The target is the bacterial ribonuclease VapC, or possibly one domain of it.

Target sequence: MILVDTSVWIDHLRTSSLVLTQLLEEDRVLTHPFVLGELMLSGLVNREEILDLLEALPRAVHASHEEASQVVRRWSLDDRGVGWVDTHLLAATLLSEAQLWTHDKRLKAVSADAKIAFEERSS

Starting minibinder sequence: MSRREEIRERIREELRRYFPNITVEEVELLVEYLEENSNISVIVNGDGSISVSPQSELIIYLVARRLLRRIRRRRRRRRGGRRRRRR

Modelled complex:
């Protein structure tokens, strides 16, 4: 299972990704309420319809505040330039025994250190 | 052909690309559903042809994936399996 970050969804909505389409076809895509929330705040044209369709996809395990705080401490996230949403995605990925797909360089570096980074060409 | 029919043909092409085993009946059901229930946008290319926008490609795919699973599952339940489909 692959938790798909907001950056990947936005890039796909601008230019279709064959990798993301294949993951959707294989039922390997997880969503997260915070990713959907970030998409809700974006300037999508068909926002309501797209969000409704994405809500039907499986969701990653939602981390508690305490579980996300443990992730901050475990990987010293306070000085790595990642935000609170990024922290929750890392925690949700770990709890879901999944991988995290992101185009954000800082979040990708952290996910690689935690050995949960999805690599678009590793399959 | 009308603009409406051009858009419907682009949708058919997308459906056949994503679902190689899709039937003509399934394609037409999905085209009717998408036209009535979804906002499909197109891009006019430099040569005057039209393409489905990337956002609409995702919509077409997700709608079709969900509905095809539902349609094909109902056919199996209604017939109690595969026997009636073979005939």
């Amino acid at each position: 299972m692959i938790l798909v970050d907001t950056s990947v969804w936005i890039d796909h909505l601008r230019t279709s990704s064959l990798v993301l389409t294949q993951l959707l076809e294989e039922d390997r895509v997880l969503t997260h309420p915070f990713v959907l929330g970030e998409l809700m705040l974006s300037g999508l044209v068909n926002r309501e319809e797209i969000l409704d369709l994405l809500e039907a996809l499986p969701r990653a395990v939602h981390a508690s505040h305490e579980e996300a705080s443990q992730v901050v401490r475990r990987w010293s996230l306070d000085d790595r330039g990642v935000g609170w949403v990024d922290t929750h995605l890392l925690a949700a990925t770990l709890l879901s025994e999944a991988q995290l797909w992101t185009h954000d360089k800082r979040l990708k570096a952290v996910s690689a250190d935690a050995k949960i980074a999805f690599e678009e060409r590793s399959s | 052909m009308s603009r409406r029919e051009e858009i419907r043909e682009r949708i058919r092409e997308e459906l056949r690309r994503y679902f190689p085993n899709i039937t003509v009946e399934e394609v037409e059901l999905l085209v009717e559903y998408l036209e009535e229930n979804s906002n499909i946008s197109v891009i006019v290319n430099g040569d005057g042809s039209i393409s489905v926008s990337p956002q609409s490609e995702l919509i077409i795919y997700l709608v079709a994936r969900r509905l095809l699973r539902r349609i094909r599952r109902r056919r199996r339940r209604r017939r109690g399996g595969r026997r009636r489909r073979r005939r």

All structures and binding effects described here are computed predictions, and none is an experimental measurement.

## Variant 1: position 54

What does P54G, in the binder's third helix, do to the starting design?

Predicted affinity decreases. Pro54 rests against the target's Arg14, whereas the glycine variant cannot be placed on the target with confidence. Glycine removes the ring and loosens the backbone, either of which might matter in this setting. The starting design remains the current lead.

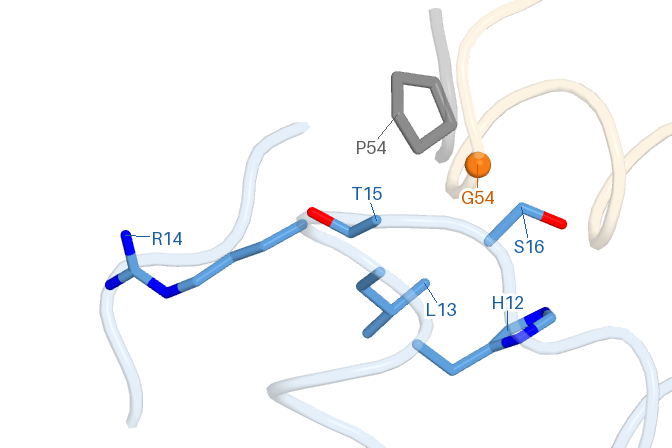
P54G near the target's Leu13, Arg14 and Ser16, with the old side chain in gray, the new one in orange and target residues in blue. Throughout, dashed lines are the polar contacts of just the one model drawn; the discussion ignores those that don't recur across predictions.

## Variant 2: position 39

How does the binder respond to N39D, in the loop after its second helix?

Predicted affinity is about the same. The backbone of Asn39 hydrogen-bonds to the target's Asn46 and Glu49, and Asp39 keeps only the bond to Asn46. Elsewhere, the binder's Pro54 gains contact with the target's Leu13. A similarly shaped side chain may be tolerated because these bonds use the backbone. The substitution is not kept.

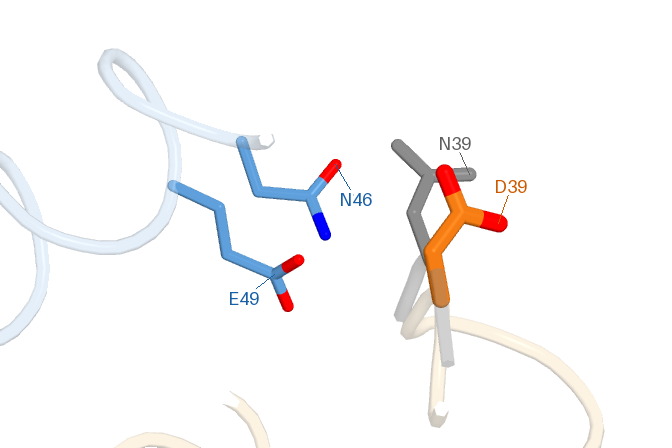
N39D with the target's Asn46 and Glu49.

## Variant 3: positions 37 and 55

What happens when N37D in the second helix is paired with Q55N in the third?

The modelled interaction gets weaker. In the current lead, Asn37 only grazes the target's Glu49, while Gln55 lies against its Leu13, Val45 and Ile50. The variant has no reliable modelled placement. Asparagine may be too short to fill the site at 55, or Asp37 may be repelled by Glu49, but the effects cannot be separated. Both substitutions are dropped.

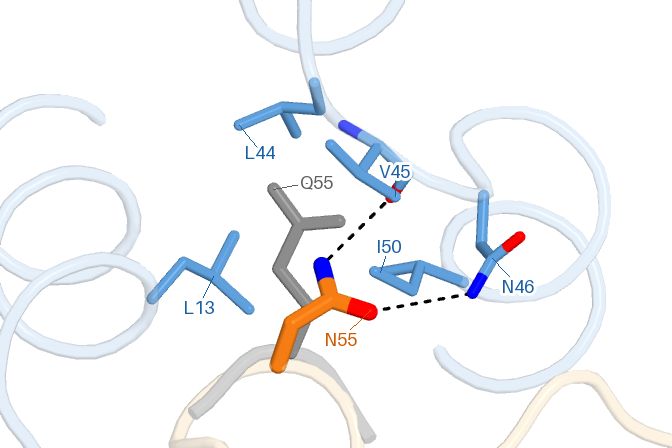
Q55N with the target's Leu13, Val45, Asn46 and Ile50.

## Variant 4: positions 55 and 71

How do Q55E and I71M, both in the third helix, affect predicted binding?

Predicted affinity increases. Gln55 sits against the target's Leu13, Val45 and Ile50; Glu55 stays against Leu13 and Ile50 and hydrogen-bonds to the backbone of Val45. The binder's Asn39 also gains a hydrogen bond to the target's Asn46, and Pro54 gains contact with Leu13.

Glutamate has the reach of glutamine, and its carboxylate is a good acceptor for backbone NH groups. Since neither Ile71 nor Met71 touches the target consistently, Q55E is the likelier cause, although it is not tested alone. This variant becomes the current lead, carrying both substitutions.

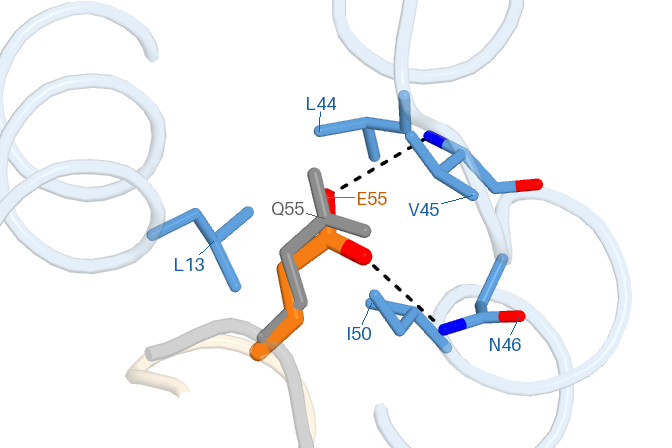
Q55E with the target's Leu13, Val45, Asn46 and Ile50.

## Variant 5: positions 18 and 61

What follows from combining Y18E in the first helix with Y61F in the third?

The result is a weaker modelled interaction. Tyr18 rests on the target's Thr21, while Glu18 merely brushes its Glu25, bringing like charges together. Tyr61 lies against the target's Leu24 and Glu25 and hydrogen-bonds to the Leu24 backbone. Phe61 gives up that bond, keeps the packing and also reaches Thr21. This variant alone cannot show which change is responsible, and the current lead stands.

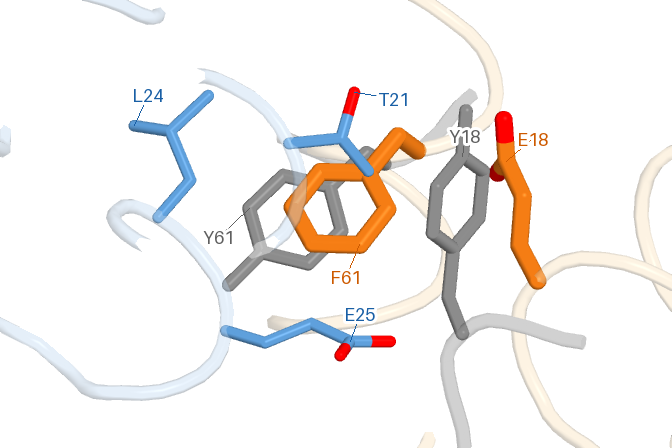
Y61F and Y18E with the target's Thr21, Leu24 and Glu25.

## Variant 6: position 55

What is the effect of E55R, which reverses a charge in the third helix?

Predicted affinity decreases sharply. Glu55 fits against the target's Leu13 and Ile50 and bonds to the Val45 backbone, but with arginine the model finds no dependable arrangement of the complex. Arginine is longer and donates hydrogen bonds, so it probably suits neither the space nor the backbone group that glutamate engages. Glu55 stays.

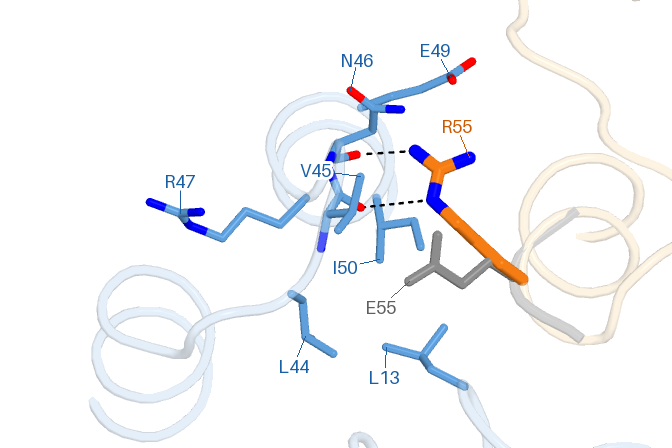
E55R with the target's Leu13, Val45, Arg47 and Ile50.

## Variant 7: positions 18 and 58

How does the design fare with Y18F in the first helix and L58A in the third?

The modelled interaction gets much weaker. In the current lead, Tyr18 contacts the target's Thr21, and Leu58 nestles against its Trp9 and Leu13. The variant's position on the target is uncertain. Shrinking leucine to alanine plausibly leaves a gap on that hydrophobic patch, though losing the Tyr18 hydroxyl could contribute too. Neither substitution is retained.

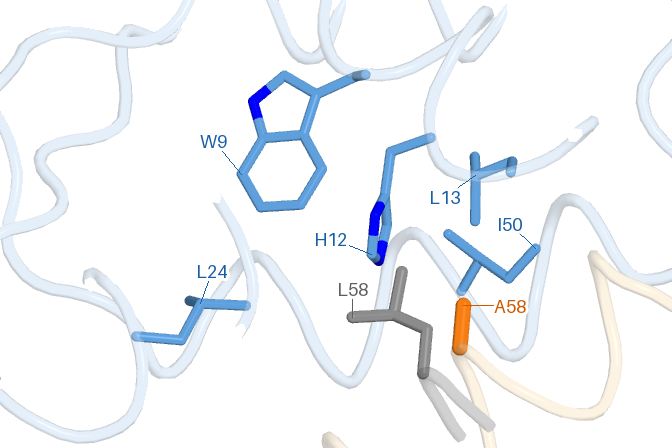
L58A with the target's Trp9, His12 and Leu13.

## Variant 8: position 55

What does E55S, which introduces a small polar side chain, do?

Predicted affinity decreases. Ser55 makes only glancing contact with the target's Leu13, Asn46 and Ile50, and Glu55's hydrogen bond to the Val45 backbone is gone. Serine can form hydrogen bonds, but it appears too short to do so here or to cover the hydrophobic neighbors. The current lead is unchanged.

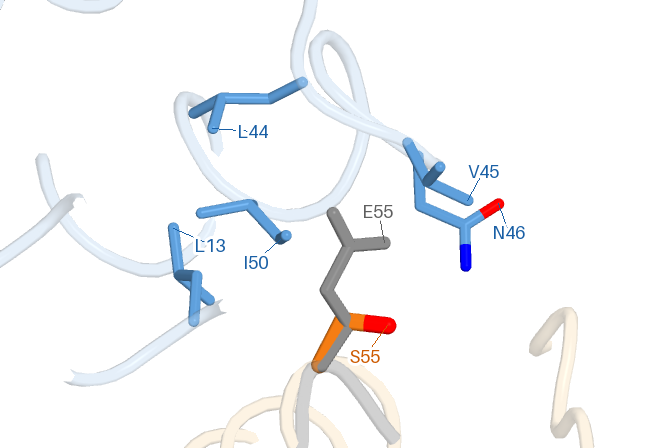
E55S with the target's Leu13, Val45, Asn46 and Ile50.

## Variant 9: position 55

And what about E55L, which makes the same position hydrophobic?

This gives a far weaker modelled interaction. Glu55 both touches the target's Leu13 and Ile50 and bonds to the Val45 backbone, while the leucine variant yields no trustworthy binding geometry. Leucine is branched and has no polar tip, so it may fit poorly and leave the target's backbone without a partner. The substitution is discarded.

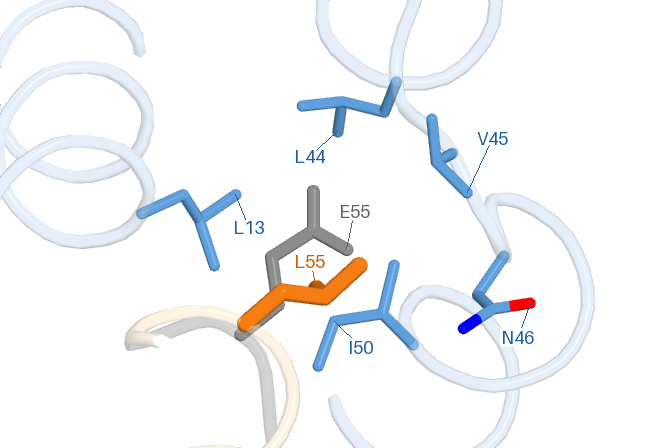
E55L with the target's Leu13, Val45 and Ile50.

## Variant 10: position 37

How does N37R, in the second helix, change predicted binding?

The modelled interaction is essentially unchanged. Arg37, like Asn37, only skims the target's Glu49. The opposite charges could in principle pair, but no salt bridge appears, perhaps because the position is too peripheral. Asn37 is kept.

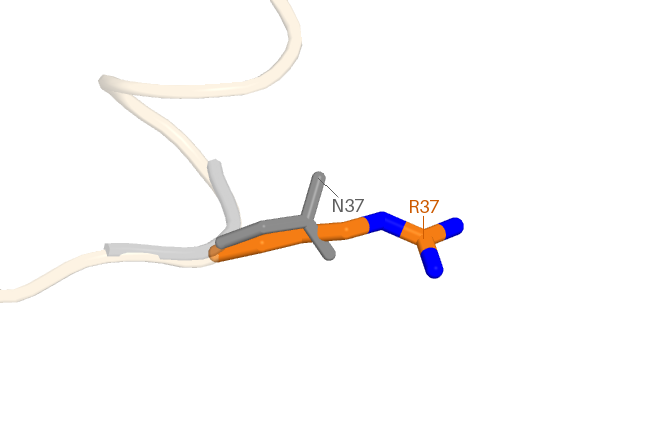
N37R, with no target residue close enough to be drawn.

## Variant 11: position 17

What comes of R17N, in the first helix?

Predicted affinity holds about level. Arg17 has a faint contact with the target's Leu18, and Asn17 has no lasting contact with the target. That light touch seems to contribute little, and the current lead stays as it is.

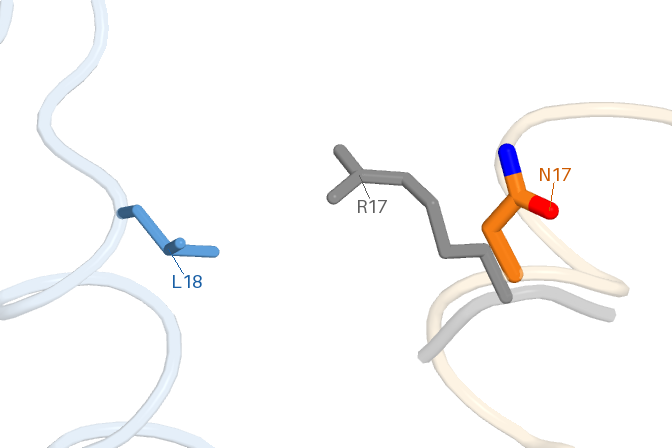
R17N with the target's Leu18.

## Variant 12: position 55

What happens with E55Y, which introduces an aromatic ring?

The modelled interaction gets weaker. Glu55's fit against the target's Leu13, Ile50 and Val45 backbone gives way to a complex that cannot be modelled with confidence. Tyrosine has a polar tip, but its broad, rigid ring probably cannot put that tip where the carboxylate sits. Glu55 is retained.

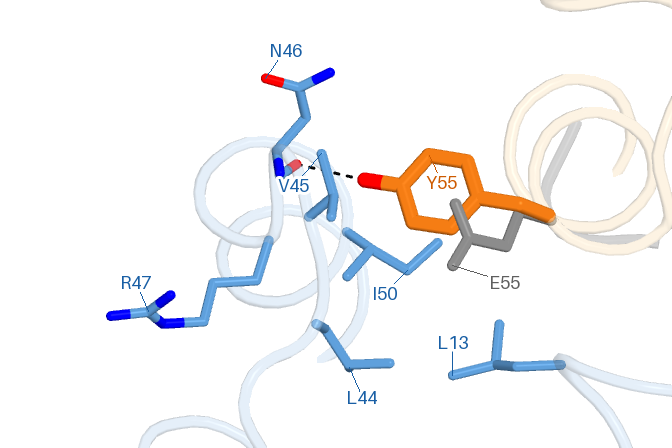
E55Y with the target's Leu13, Val45, Asn46 and Ile50.

## Variant 13: position 61

What does Y61F do on its own?

Predicted affinity increases. Phe61 loses the hydrogen bond from Tyr61 to the backbone of the target's Leu24, but it stays against Leu24 and Glu25 and adds Thr21. The binder's Glu55 also gains packing against the target's Leu44 and Val45. Without the hydroxyl, the ring may settle more snugly on this helix.

Variant 5 differs from this one only by Y18E, which points to that substitution as the cause of the earlier loss. Y61F is carried into the current lead.

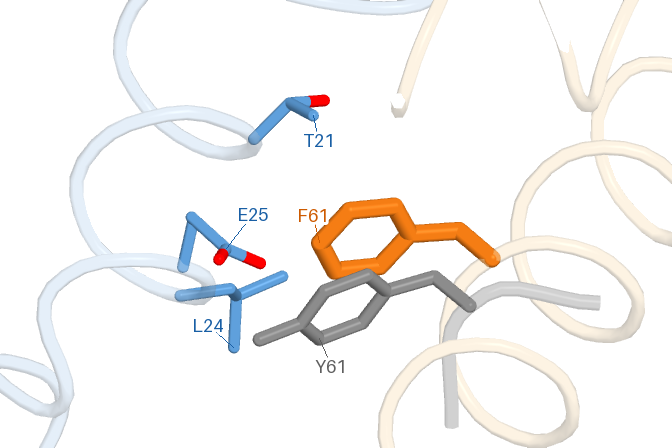
Y61F with the target's Thr21, Leu24 and Glu25.

## Variant 14: position 65

How does R65K, in the third helix, compare with the current lead?

The modelled interaction gets stronger. Arg65 forms a salt bridge with the target's Asp27 and a hydrogen bond to its Leu24 backbone. Lys65 preserves the salt bridge and trades the hydrogen bond for packing against Glu25. The slimmer lysine may fit this acidic patch more easily, although the contacts do not fully explain the gain. R65K joins the current lead.

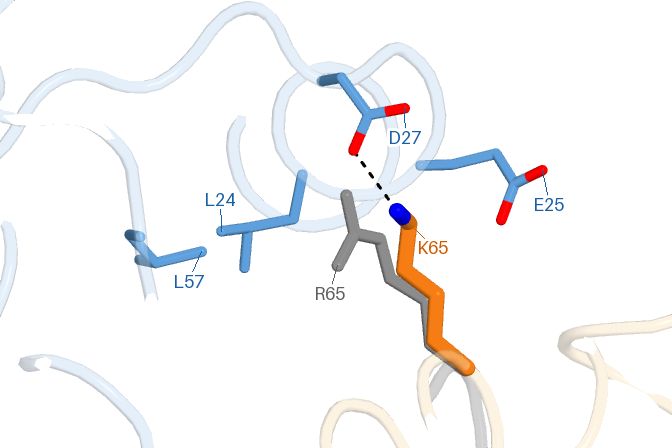
R65K with the target's Leu24, Glu25 and Asp27.

## Variant 15: positions 54 and 73

What is the outcome of P54G together with R73E, farther along the third helix?

Predicted affinity barely moves. Pro54 lies against the target's Leu13 and Arg14, whereas Gly54 just brushes Leu13, and the binder's Glu57 loses its hydrogen bond to the target's Ser16. Neither Arg73 nor Glu73 makes steady contact with the target.

The lost contacts do not explain the even result. Unlike in variant 1, glycine is tolerated, perhaps because the rest of the interface now holds better or because R73E compensates. Neither substitution is adopted.

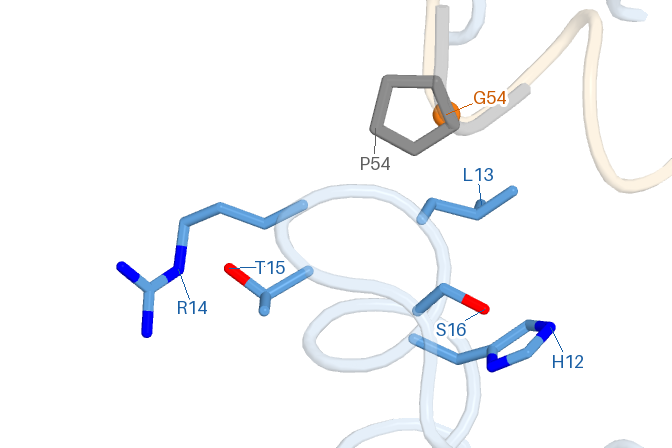
P54G with the target's Leu13, Arg14 and Ser16.

## Variant 16: positions 18 and 53

What results from Y18E combined with S53T, in the loop before the third helix?

There is a large decrease in predicted affinity. Tyr18's packing on the target's Thr21 gives way to marginal contacts of Glu18 with Thr21 and Glu25. Neither Ser53 nor Thr53 engages the target consistently. The binder's Asn39 gains a backbone hydrogen bond to the target's Asn46, but Glu55 loses its contact with Leu44 and its bonds to the backbones of Val45 and Asn46.

As in variant 5, replacing the ring with an acid near Glu25 is a plausible cause, though S53T may also disturb nearby Glu55. The current lead is kept.

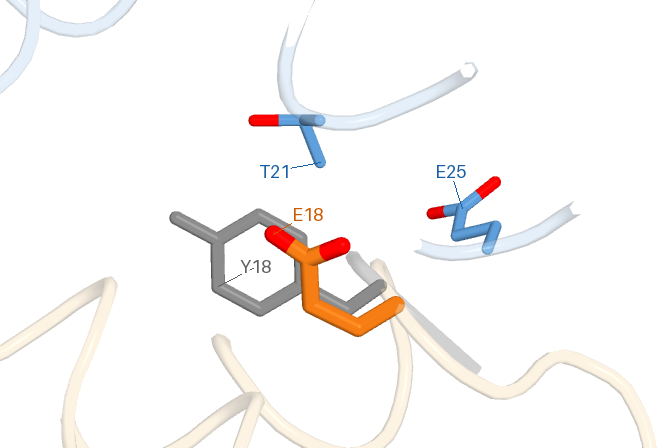
Y18E with the target's Thr21 and Glu25.

## The resulting design

The best design carries Q55E, Y61F, R65K and I71M. Its predicted affinity is far higher than that of the starting design, and its interface is modelled with confidence.

Final sequence: MSRREEIRERIREELRRYFPNITVEEVELLVEYLEENSNISVIVNGDGSISVSPESELIIFLVAKRLLRRMRRRRRRRRGGRRRRRR

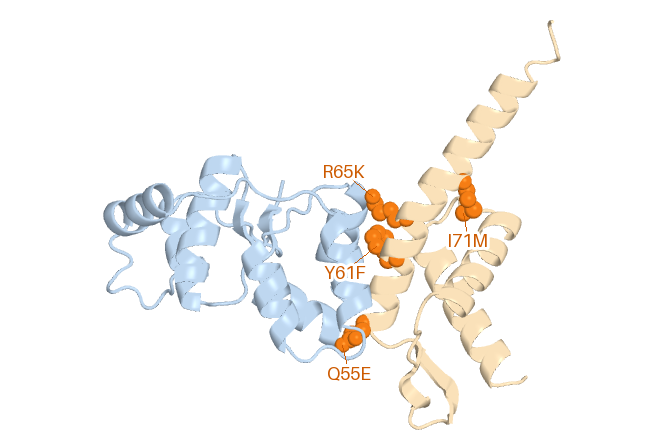
The final complex, with the target in pale blue, the binder in pale orange and side chains that differ from the start as orange spheres.

## What the target wants

The predictions favor an interface carried mainly by the binder's third helix. At position 55 they favor glutamate, which lies against the target's Leu13, Leu44, Val45 and Ile50 while hydrogen-bonding to Val45 and Asn46. Arginine, leucine, serine and tyrosine all lower predicted affinity there.

Hydrophobic side chains fill out this face: Leu58 meets the target's Trp9 and Leu13, while Ile59, Leu62 and Val63, which are never varied, gather at its Leu53. Phenylalanine is preferred to tyrosine at 61 and lysine to arginine at 65, where Lys65 and Arg69 pair with the target's Asp27. Around the edges, the binder's Ser38 and Asn39 bond to the target's Glu49, Asn39 also to Asn46, and Glu57 to Ser16.

The predictions also favor keeping Tyr18 against the target's Thr21 and avoiding glutamate in its place. Shrinking Leu58 looks risky, though it is tested only in a pair, and Pro54 is the safer choice over glycine. The substitutions tried singly at binder positions 17, 37 and 39 make little predicted difference.